# Mutating a minibinder against dephospho-CoA kinase

The target is dephospho-CoA kinase from Gammaproteobacteria.

Target sequence: MTRFVVGLTGGIGSGKTAVSNRFLAKNITVADADIAARSVVAKGTETLEIIRNRLGDDIIDSTGELDRPKMRTLVFGKPDIRQWLESITHGPIMNLLRQTLADASSPYALLVLSAGTGRTPLINRMLVVDAPLELQKQRVAARDHSAPETIDAIIAAQPTRAARLALADDIIDNSGLPTALDKQVETLHQQYLRFADYD

Starting binder: MKKKRKKIEVDEEFLKRLRKLREEIEEIYMKYFPEKSQESFFVFEIILDQILGPDPEDAPEFYGKVLEQLLEDLEKAAKE

Predicted structure:
């Protein structure tokens, strides 16, 4: 049985969480691709054991988790290792997401995506949370206490605002006060309920 | 004595390079892969960002390397 799934994405500091929380308050299941990715390589997983067997115990830290700094060094030095890592993590990530969405009891579900813009067969519709660049920077600085130049670099590496908006089926404008989201979310919620009835 | 790791200076030239890499990636993607853009970018971004993602202080160097590798992969795929 196919579930209607709305992907939710946006640039760093655009307010994806504020939007997803409003859908959650309407009893809509919210799955998160970032959480799924971290979960599949967590301590005790089969995927982490596969990584240990290929790369050795040195990539496991003292708590039993993946040593990310060491893993980054290996991956950036060796394209074959990066491609291998992708090949062994893709299936588990996608299976966990499919299971979470299949277990949802709501009429439709949200899938929160990274700041990137990739589409997946898992989603039927893409919702983009949009905010002006300077507001994104202000929100990240207040939240993370990161240096302005670090924030600028992260934003520069992400998909451009124009590219992100071009892939959107729907857009939420988060340039105003948080309360301005309530009506936009309600309108989209009613639309998604209708799509879920006819999908 | 252990060699001290030198952090990348994030100046205007570094930012211009990141923007250029991103623009080149998007141009190749829109020109050669409009029908296939969704799945490969989805997997690539999730894996690299969430599994390997750095502390903020290392983020500029990390994303610079990520964009370089992505551009290389897309250029190879565009030749197919």
């Amino acid at each position: 049985m196919t579930r209607f799934v709305v992907g939710l994405t946006g640039g760093i500091g655009s307010g994806k969480t504020a939007v997803s929380n409003r859908f959650l308050a309407k009893n809509i299941t919210v799955a998160d691709a970032d959480i799924a990715a971290r979960s599949v390589v967590a301590k005790g997983t089969e995927t982490l054991e596969i990584i240990r067997n290929r790369l050795g115990d040195d990539i496991i830290d003292s708590t039993g988790e993946l040593d990310r700094p060491k893993m980054r060094t290996l991956v950036f030095g060796k394209p074959d290792i990066r491609q291998w890592l992708e090949s062994i993590t893709h299936g588990p990530i996608m299976n966990l997401l499919r299971q979470t969405l299949a277990d949802a009891s709501s009429p439709y579900a949200l899938l929160v995506l990274s700041a990137g813009t990739g589409r997946t067969p898992l989603i039927n519709r893409m919702l983009v949370v949009d905010a002006p660049l300077e507001l994104q920077k202000q929100r990240v600085a207040a939240r993370d206490h990161s240096a302005p130049e670090t924030i600028d670099a992260i934003i520069a590496a992400q998909p451009t605002r124009a590219a992100r908006l071009a892939l959107a089926d729907d857009i939420i404008d988060n340039s105003g006060l948080p309360t301005a989201l309530d009506k936009q979310v309600e309108t989209l919620h009613q639309q998604y309920l209708r799509f879920a009835d006819y999908d | 004595m252990k060699k001290k790791r030198k952090k990348i200076e994030v100046d205007e030239e570094f930012l211009k390079r990141l923007r250029k890499l991103r623009e080149e990636i998007e141009e190749i993607y829109m020109k050669y892969f409009p029908e296939k853009s969704q799945e490969s970018f989805f997997v690539f971004e999730i894996i690299l960002d969430q599994i390997l993602g750095p502390d903020p202080e290392d983020a500029p160097e990390f994303y610079g390397k990520v964009l370089e590798q992505l551009l290389e992969d897309l250029e190879k795929a565009a030749k197919e």

All structures and binding outcomes here are computed predictions, with no experiments behind them.

## Round 1

Changing R to Q at position 22, E to K at 26, F to Y at 41 and E to L at 45 is predicted to reduce affinity sharply compared with the template (the best design so far, here the starting binder).

In the template's first helix, R22 hydrogen bonds to the backbone of target A157, and E26 to target T160. On the second helix, E45 bonds to the backbone of target T117, while F41 has no steady partner. Glutamine is shorter than arginine, lysine reverses the charge and leucine has no polar group, so all these bonds are at risk. The variant cannot be placed reliably on the target and is dropped.

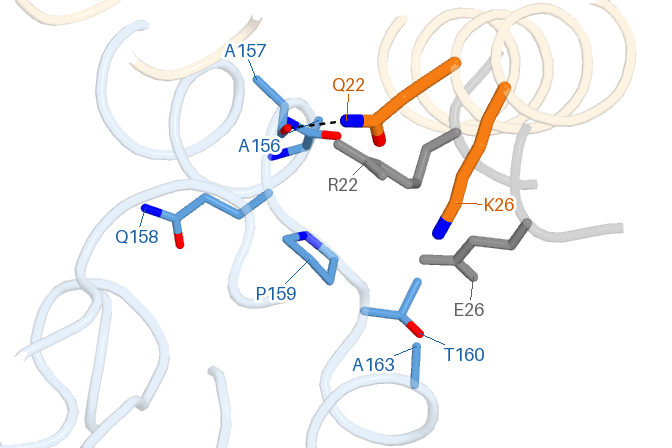
R to Q at 22 and E to K at 26 near target A157, P159 and T160, with old side chains gray, new ones orange and target residues blue. Each close-up shows one of several predicted models, with close polar atoms joined by dashes; the text goes by what most predictions agree on, which may be fewer bonds.

## Round 2

With Q to S at position 50, K to P at 65, V to I at 66 and L to I at 67, predicted interaction with the target is strongly disfavoured.

Binder Q50, late in the second helix, hydrogen bonds to target D34 and R38. On the third helix, K65 and V66 rest on target F76, and L67 on target A157. Proline interrupts helical hydrogen bonding and may distort this stretch, though no clear binding mode emerges to confirm it. The template stays.

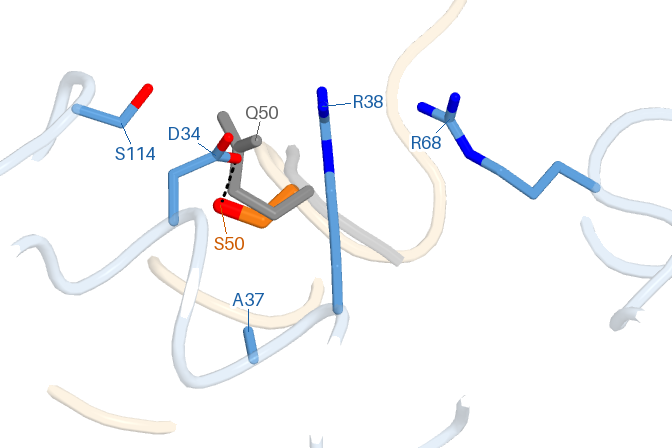
Q to S at 50, with target D34, R38 and R68.

## Round 3

After V to A at position 10, L to A at 15, Q to Y at 50 and I to E at 51, the binder is expected to hold the target far more loosely.

Binder V10 lies against target E149, and L15 against target D152 and A153; alanines offer less surface to both sites. Tyrosine adds bulk at 50, and glutamate puts a charge where I51 meets the nonpolar target V41. Any of these could explain the uncertain docking, and none is kept.

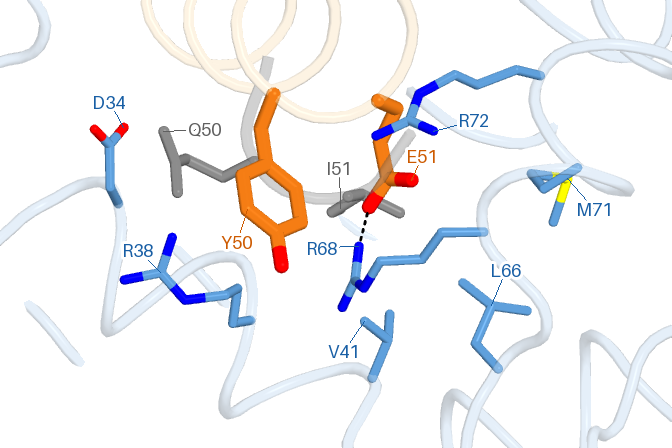
Q to Y at 50 and I to E at 51, with target D34, R38, V41 and R68.

## Round 4

Against the template, L to I at position 15, I to V at 47 and Q to L at 69 are predicted to make a much poorer binder.

Binder I47 sits against target L85 and E86, and valine shortens its reach. Leucine cannot reproduce the hydrogen bond from binder Q69 to target R82, and isoleucine reshapes position 15. These modest changes do not readily explain why the modelled complex becomes unreliable. The template is unchanged.

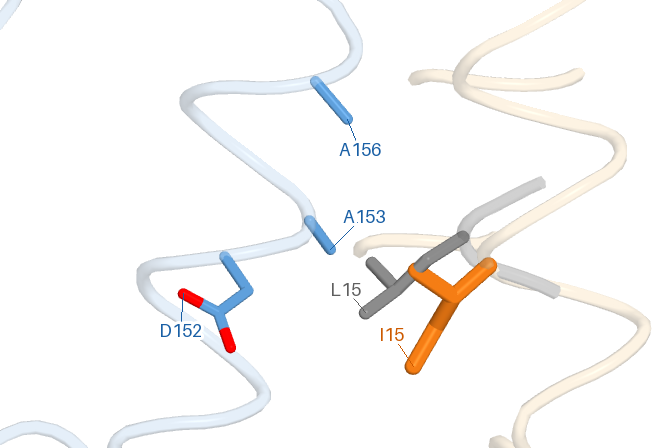
L to I at 15, overlaid on the template's pose, with target D152, A153 and A156.

## Round 5

The variant with V to N at position 10, L to Y at 48, I to S at 51 and G to Y at 53 is predicted to be much the weaker binder.

Binder positions 10 and 51 lose nonpolar surface, while L48 has no stable contact to lose. G53, in the loop after the second helix, makes a backbone hydrogen bond to target R72, and a large ring may not fit that turn. With no trustworthy placement the cause stays open, and the variant is discarded.

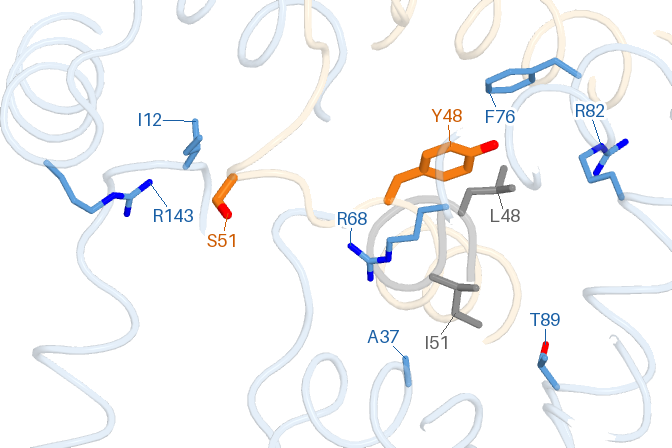
I to S at 51 and L to Y at 48, overlaid on the template's pose, with target A37, R68, F76 and R82.

## Round 6

Taken together, E to Y at position 26, Q to S at 38, D to N at 49 and I to S at 51 appear to disfavour binding strongly in the prediction.

Binder Q38 rests on target R119, and D49 only grazes target S114. More is probably at stake at 26, which loses the carboxylate facing target T160, and at 51, where serine cannot cover target V41 as isoleucine does. No convincing complex forms, so the template stays.

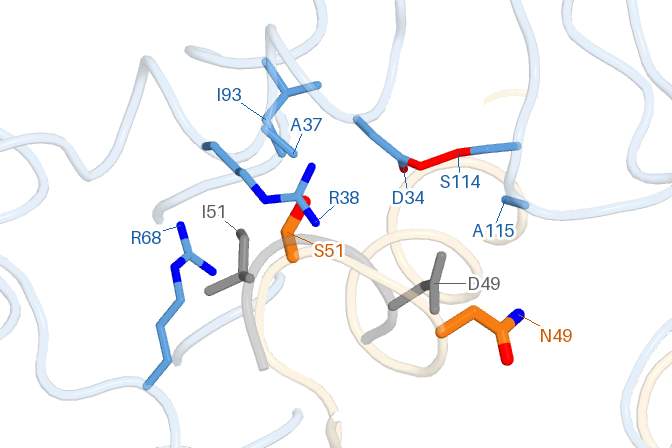
I to S at 51 and D to N at 49, with target A37, R68, S114 and A115.

## Round 7

Changing L to S at position 15, E to R at 26 and E to I at 39 is predicted to reduce affinity greatly.

Serine shrinks the binder's contact surface for target D152 and A153, and arginine reverses the charge facing target T160. Binder E39, early in the second helix, lies on target P121. Isoleucine might suit that ring, but the variant's position is too uncertain to tell, and it is set aside.

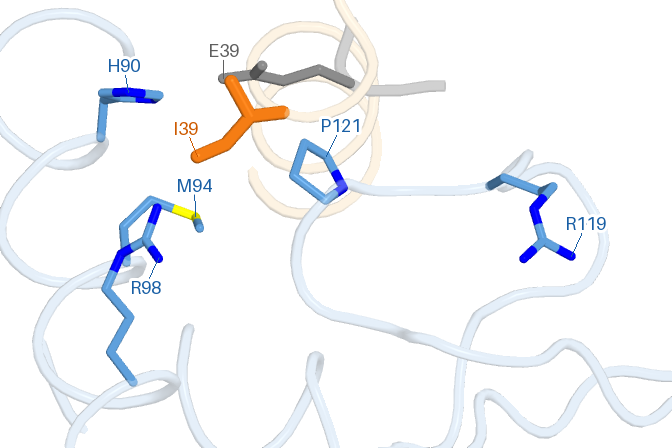
E to I at 39, with target H90, M94, R98 and P121.

## Round 8

Under L to T at position 18, F to V at 42 and I to E at 46, modelled binding is heavily disfavoured.

Binder F42 fills a largely hydrophobic site made by target A33, M94, L113 and T120. I46 covers target A33 and A37, and L18 covers target A153 and A156. Valine would probably leave a cavity, and glutamate brings a negative charge near target D34. The variant finds no dependable fit and is not carried forward.

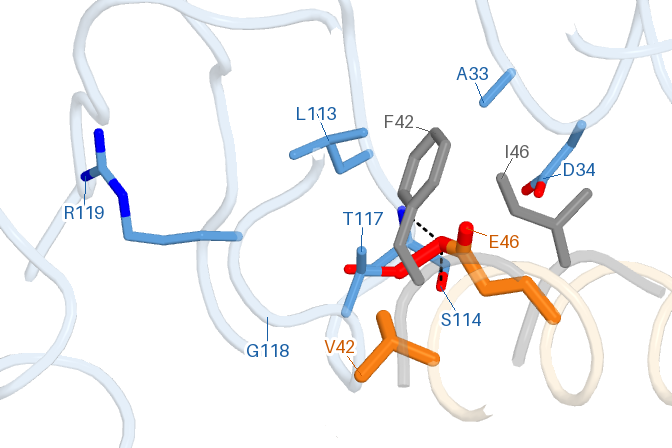
F to V at 42 and I to E at 46, with target A33, D34 and L113.

## Round 9

With L to F at position 18, E to D at 39, Q to L at 50 and I to T at 51, the binder is expected to bind far more loosely.

A phenyl ring at binder position 18 may crowd the target alanines. Position 39 is shortened, 50 loses its polar group and 51 becomes smaller and more polar. The docking is too doubtful to separate these effects, and the template remains.

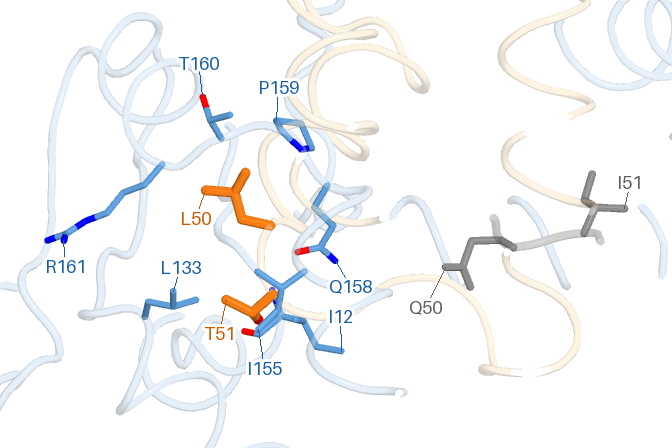
Q to L at 50 and I to T at 51, overlaid on the template's pose, with target I155, Q158, P159 and T160.

## Round 10

Against the template, S to K at position 40, D to N at 49, V to F at 66 and Q to M at 69 are predicted to make a better binder.

Binder S40 has no steady partner, whereas K40 reaches the oppositely charged target E86. M69 gives up glutamine's hydrogen bond but lies along both target F76 and R82, a suitable setting for a flexible nonpolar chain. F66 only brushes target F76, and N49 only brushes target A115.

Elsewhere, binder E39 gains a salt bridge with target R98, V43 meets target M94 and F44 meets target E86. Better seating of the second helix may explain the gain, though no single mutation can be credited. This variant becomes the template.

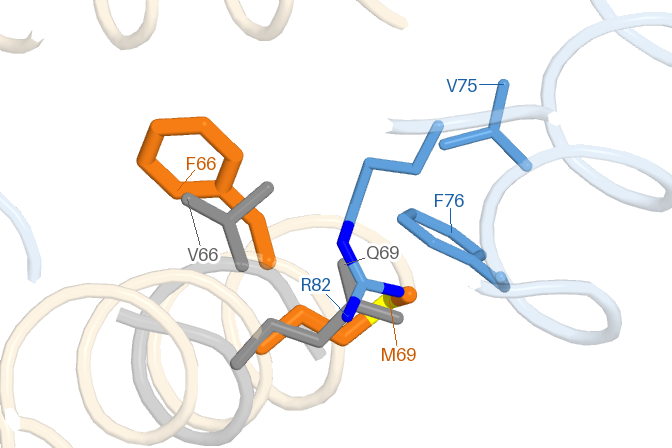
Q to M at 69 and V to F at 66, with target V75, F76 and R82.

## Round 11

Versus the new template, the variant with L to Y at position 18, K to H at 40 and L to K at 52 is predicted to be a far weaker binder.

Binder L52 nestles among target M71, R72 and V75, where lysine would bring a positive charge beside an arginine. Histidine is a shorter, mostly neutral partner for target E86, and tyrosine again enlarges position 18. No reliable complex results, and the mutations are dropped.

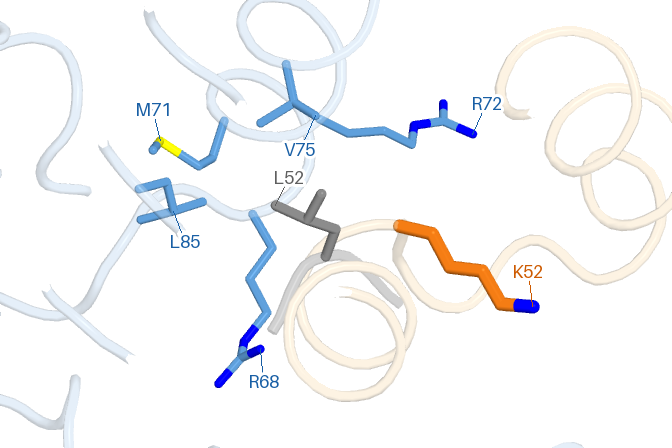
L to K at 52, with target R68, M71, R72 and V75.

## Round 12

As a set, E to L at position 45, Q to Y at 50 and P to W at 54 appear highly unfavourable for predicted binding.

Binder E45 now rests on target G116, and P54 hardly reaches target R72. Tyrosine may be too bulky beside target D34 and R38, and tryptophan removes proline's restraint on the loop. Neither idea can be checked without a credible docked structure. The template stays.

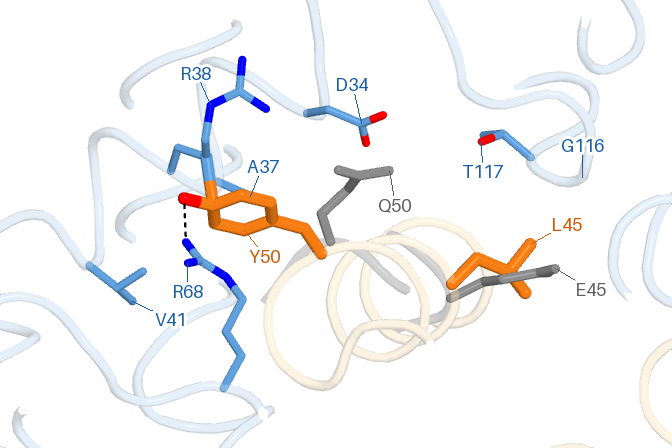
Q to Y at 50 and E to L at 45, with target D34, R38, G116 and T117.

## Round 13

Changing R to Y at position 19, F to L at 44, G to F at 53 and D to N at 73 is predicted to cut affinity substantially.

Binder R19 touches target A156, F44 lies on target R82 and E86, and D73 forms a salt bridge with that same R82. Leucine and asparagine would take both a ring and a countercharge away from this arginine, while position 53 again receives an aromatic side chain. The binding mode is unresolved, and the variant is left behind.

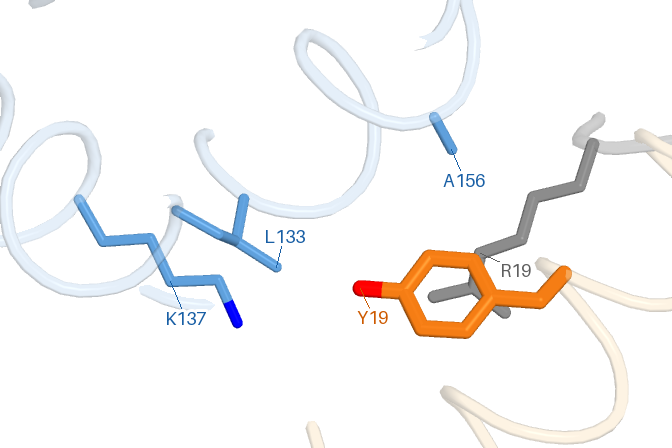
R to Y at 19, overlaid on the template's pose, with target L133, K137 and A156.

## Round 14

With L to E at position 15, I to E at 51, L to F at 67 and D to H at 73, predicted interaction is strongly disfavoured.

Glutamate at binder position 15 would face the like-charged target D152, and at 51 the nonpolar target V41. Phenylalanine may crowd target A157, and histidine gives up the charge pairing with target R82. The variant cannot be docked with confidence, so the template is retained.

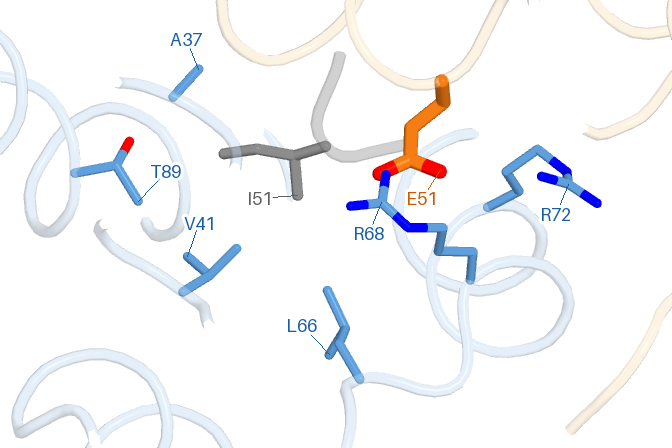
I to E at 51, overlaid on the template's pose, with target A37, V41 and R68.

## Round 15

After E to V at position 26, Q to S at 50, G to L at 64 and K to H at 65, the binder is expected to hold on much more loosely.

Binder E26 touches target T117 and P159 in this template, but V26 has no lasting contact. S50 keeps hydrogen bonds to target D34 and R68 and loses the one to R38. H65 still rests on target F76, and position 64 remains unengaged.

Binder V10 leaves target E149, and L15 and L18 leave target A153. New contacts, including binder L15 with target A156 and binder R19 with target T160, suggest that the first helix shifts to a less favourable seat. The variant is not kept.

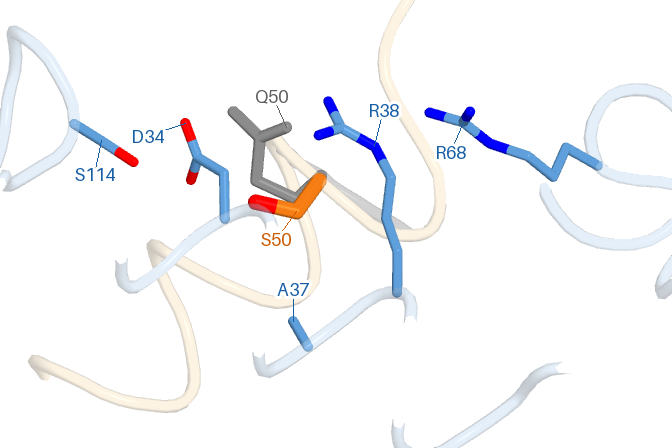
Q to S at 50, with target D34, R38 and R68.

## Round 16

Against the template, R to H at position 22, Y to F at 29 and L to M at 67 are predicted to make a poorer binder.

Binder H22 still lies along target A157, Q158 and P159, but lacks arginine's hydrogen bond to the A157 backbone. F29 loses tyrosine's contact with target T117, while M67 still meets target A157. A salt bridge from binder E72 to target R82 also disappears. These losses seem to outweigh a new contact between binder F42 and target A33, and the template stays.

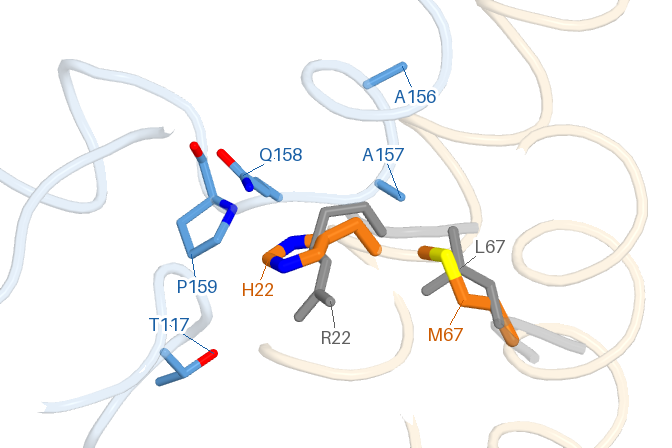
R to H at 22 and L to M at 67, with target A157, Q158 and P159.

## Round 17

The variant with R to N at position 22, I to K at 46 and L to F at 52 is predicted to be by far the weaker binder.

Binder N22 bonds to the backbone of target Q158 but loses arginine's broad packing. K46 stays on target A33, adding a salt bridge to target D34 and a hydrogen bond to the target L113 backbone. F52 keeps target M71 and the backbone bond to R72, but no longer packs against R72 or V75. Binder I47 also lifts off target L85 and E86. The added polar bonds apparently cannot repay the lost packing, and the variant is dropped.

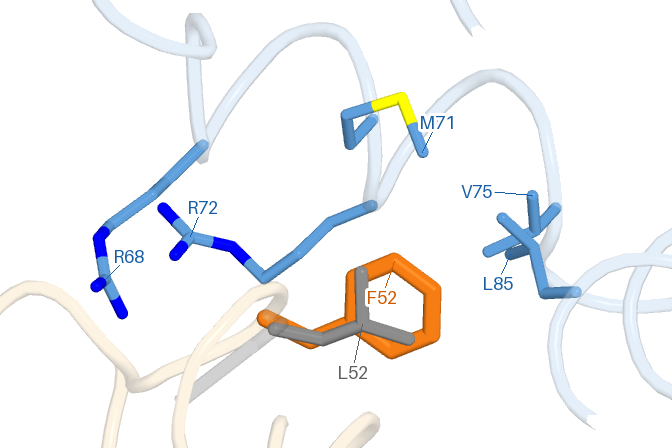
L to F at 52, with target M71, R72 and V75.

## Round 18

Taken together, Q to G at position 50, G to P at 53 and F to Y at 62 appear to favour binding in the prediction.

Binder G50 gives up glutamine's contacts with target D34 and R68 and bonds to target R38 through its backbone, so the amide side chain is dispensable in this setting. P53 keeps the backbone bond to target R72 and may stiffen the loop. Y62 lies on target R72 and F76, as phenylalanine does.

Binder F42 gains target A33 and L122, and E26 reaches target A163. In exchange, binder F44 loses target E86, I47 loses target T89, and L52 loses its backbone bond to target R72. A snugger fit around F42 may account for the gain, which belongs to the mutations as a group. All three are kept.

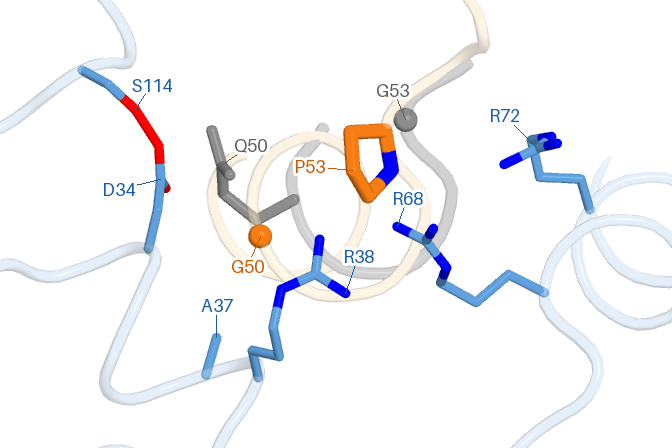
Q to G at 50 and G to P at 53, with target D34, R38, R68 and R72.

## The resulting design

The best design overall combines the mutations of rounds 10 and 18. It is predicted to bind better than the start, with a confidently modelled interface.

Final binder: MKKKRKKIEVDEEFLKRLRKLREEIEEIYMKYFPEKSQEKFFVFEIILNGILPPDPEDAPEYYGKFLEMLLEDLEKAAKE

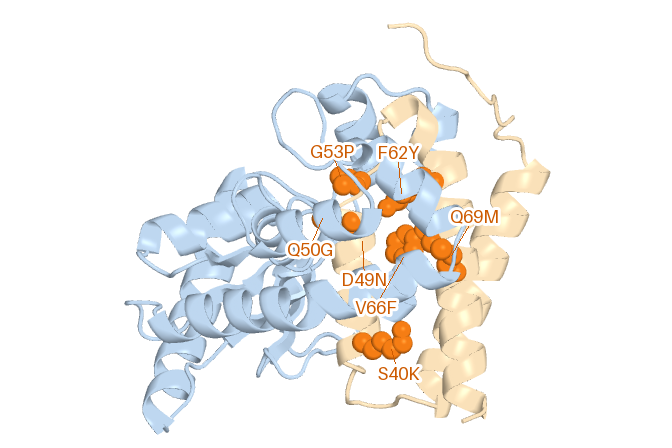
The whole final complex, with the target pale blue, the binder pale orange and side chains that differ from the start as orange spheres.

## What this target wants

Every round changes several positions, so these preferences are inferences. The predictions favour a hydrophobic second helix: binder F42 in the site around target M94, L97, L113 and L122, supported by V43, I46 and I47. Binder I51 and L52 extend this surface to target V41, M71 and V75. Glycine at 50 with proline at 53 suits the adjoining turn.

On the binder's first helix, the models favour leucines at 15 and 18 against target A153 and A156, a long arginine at 22 for the target A157 backbone, and glutamate at 26 for target T160. On the third, Y62 and M69 cover target F76. Complementary charges complete the interface, with binder E39, K40 and D73 pairing with target R98, E86 and R82 respectively.

The predictions argue against shrinking F42, putting polar or charged side chains at 46, 51 or 52, placing aromatic rings at 18, 50 or 53, and removing the acid at 26 or 73. They favour adding polar contacts where the existing hydrophobic packing can stay intact.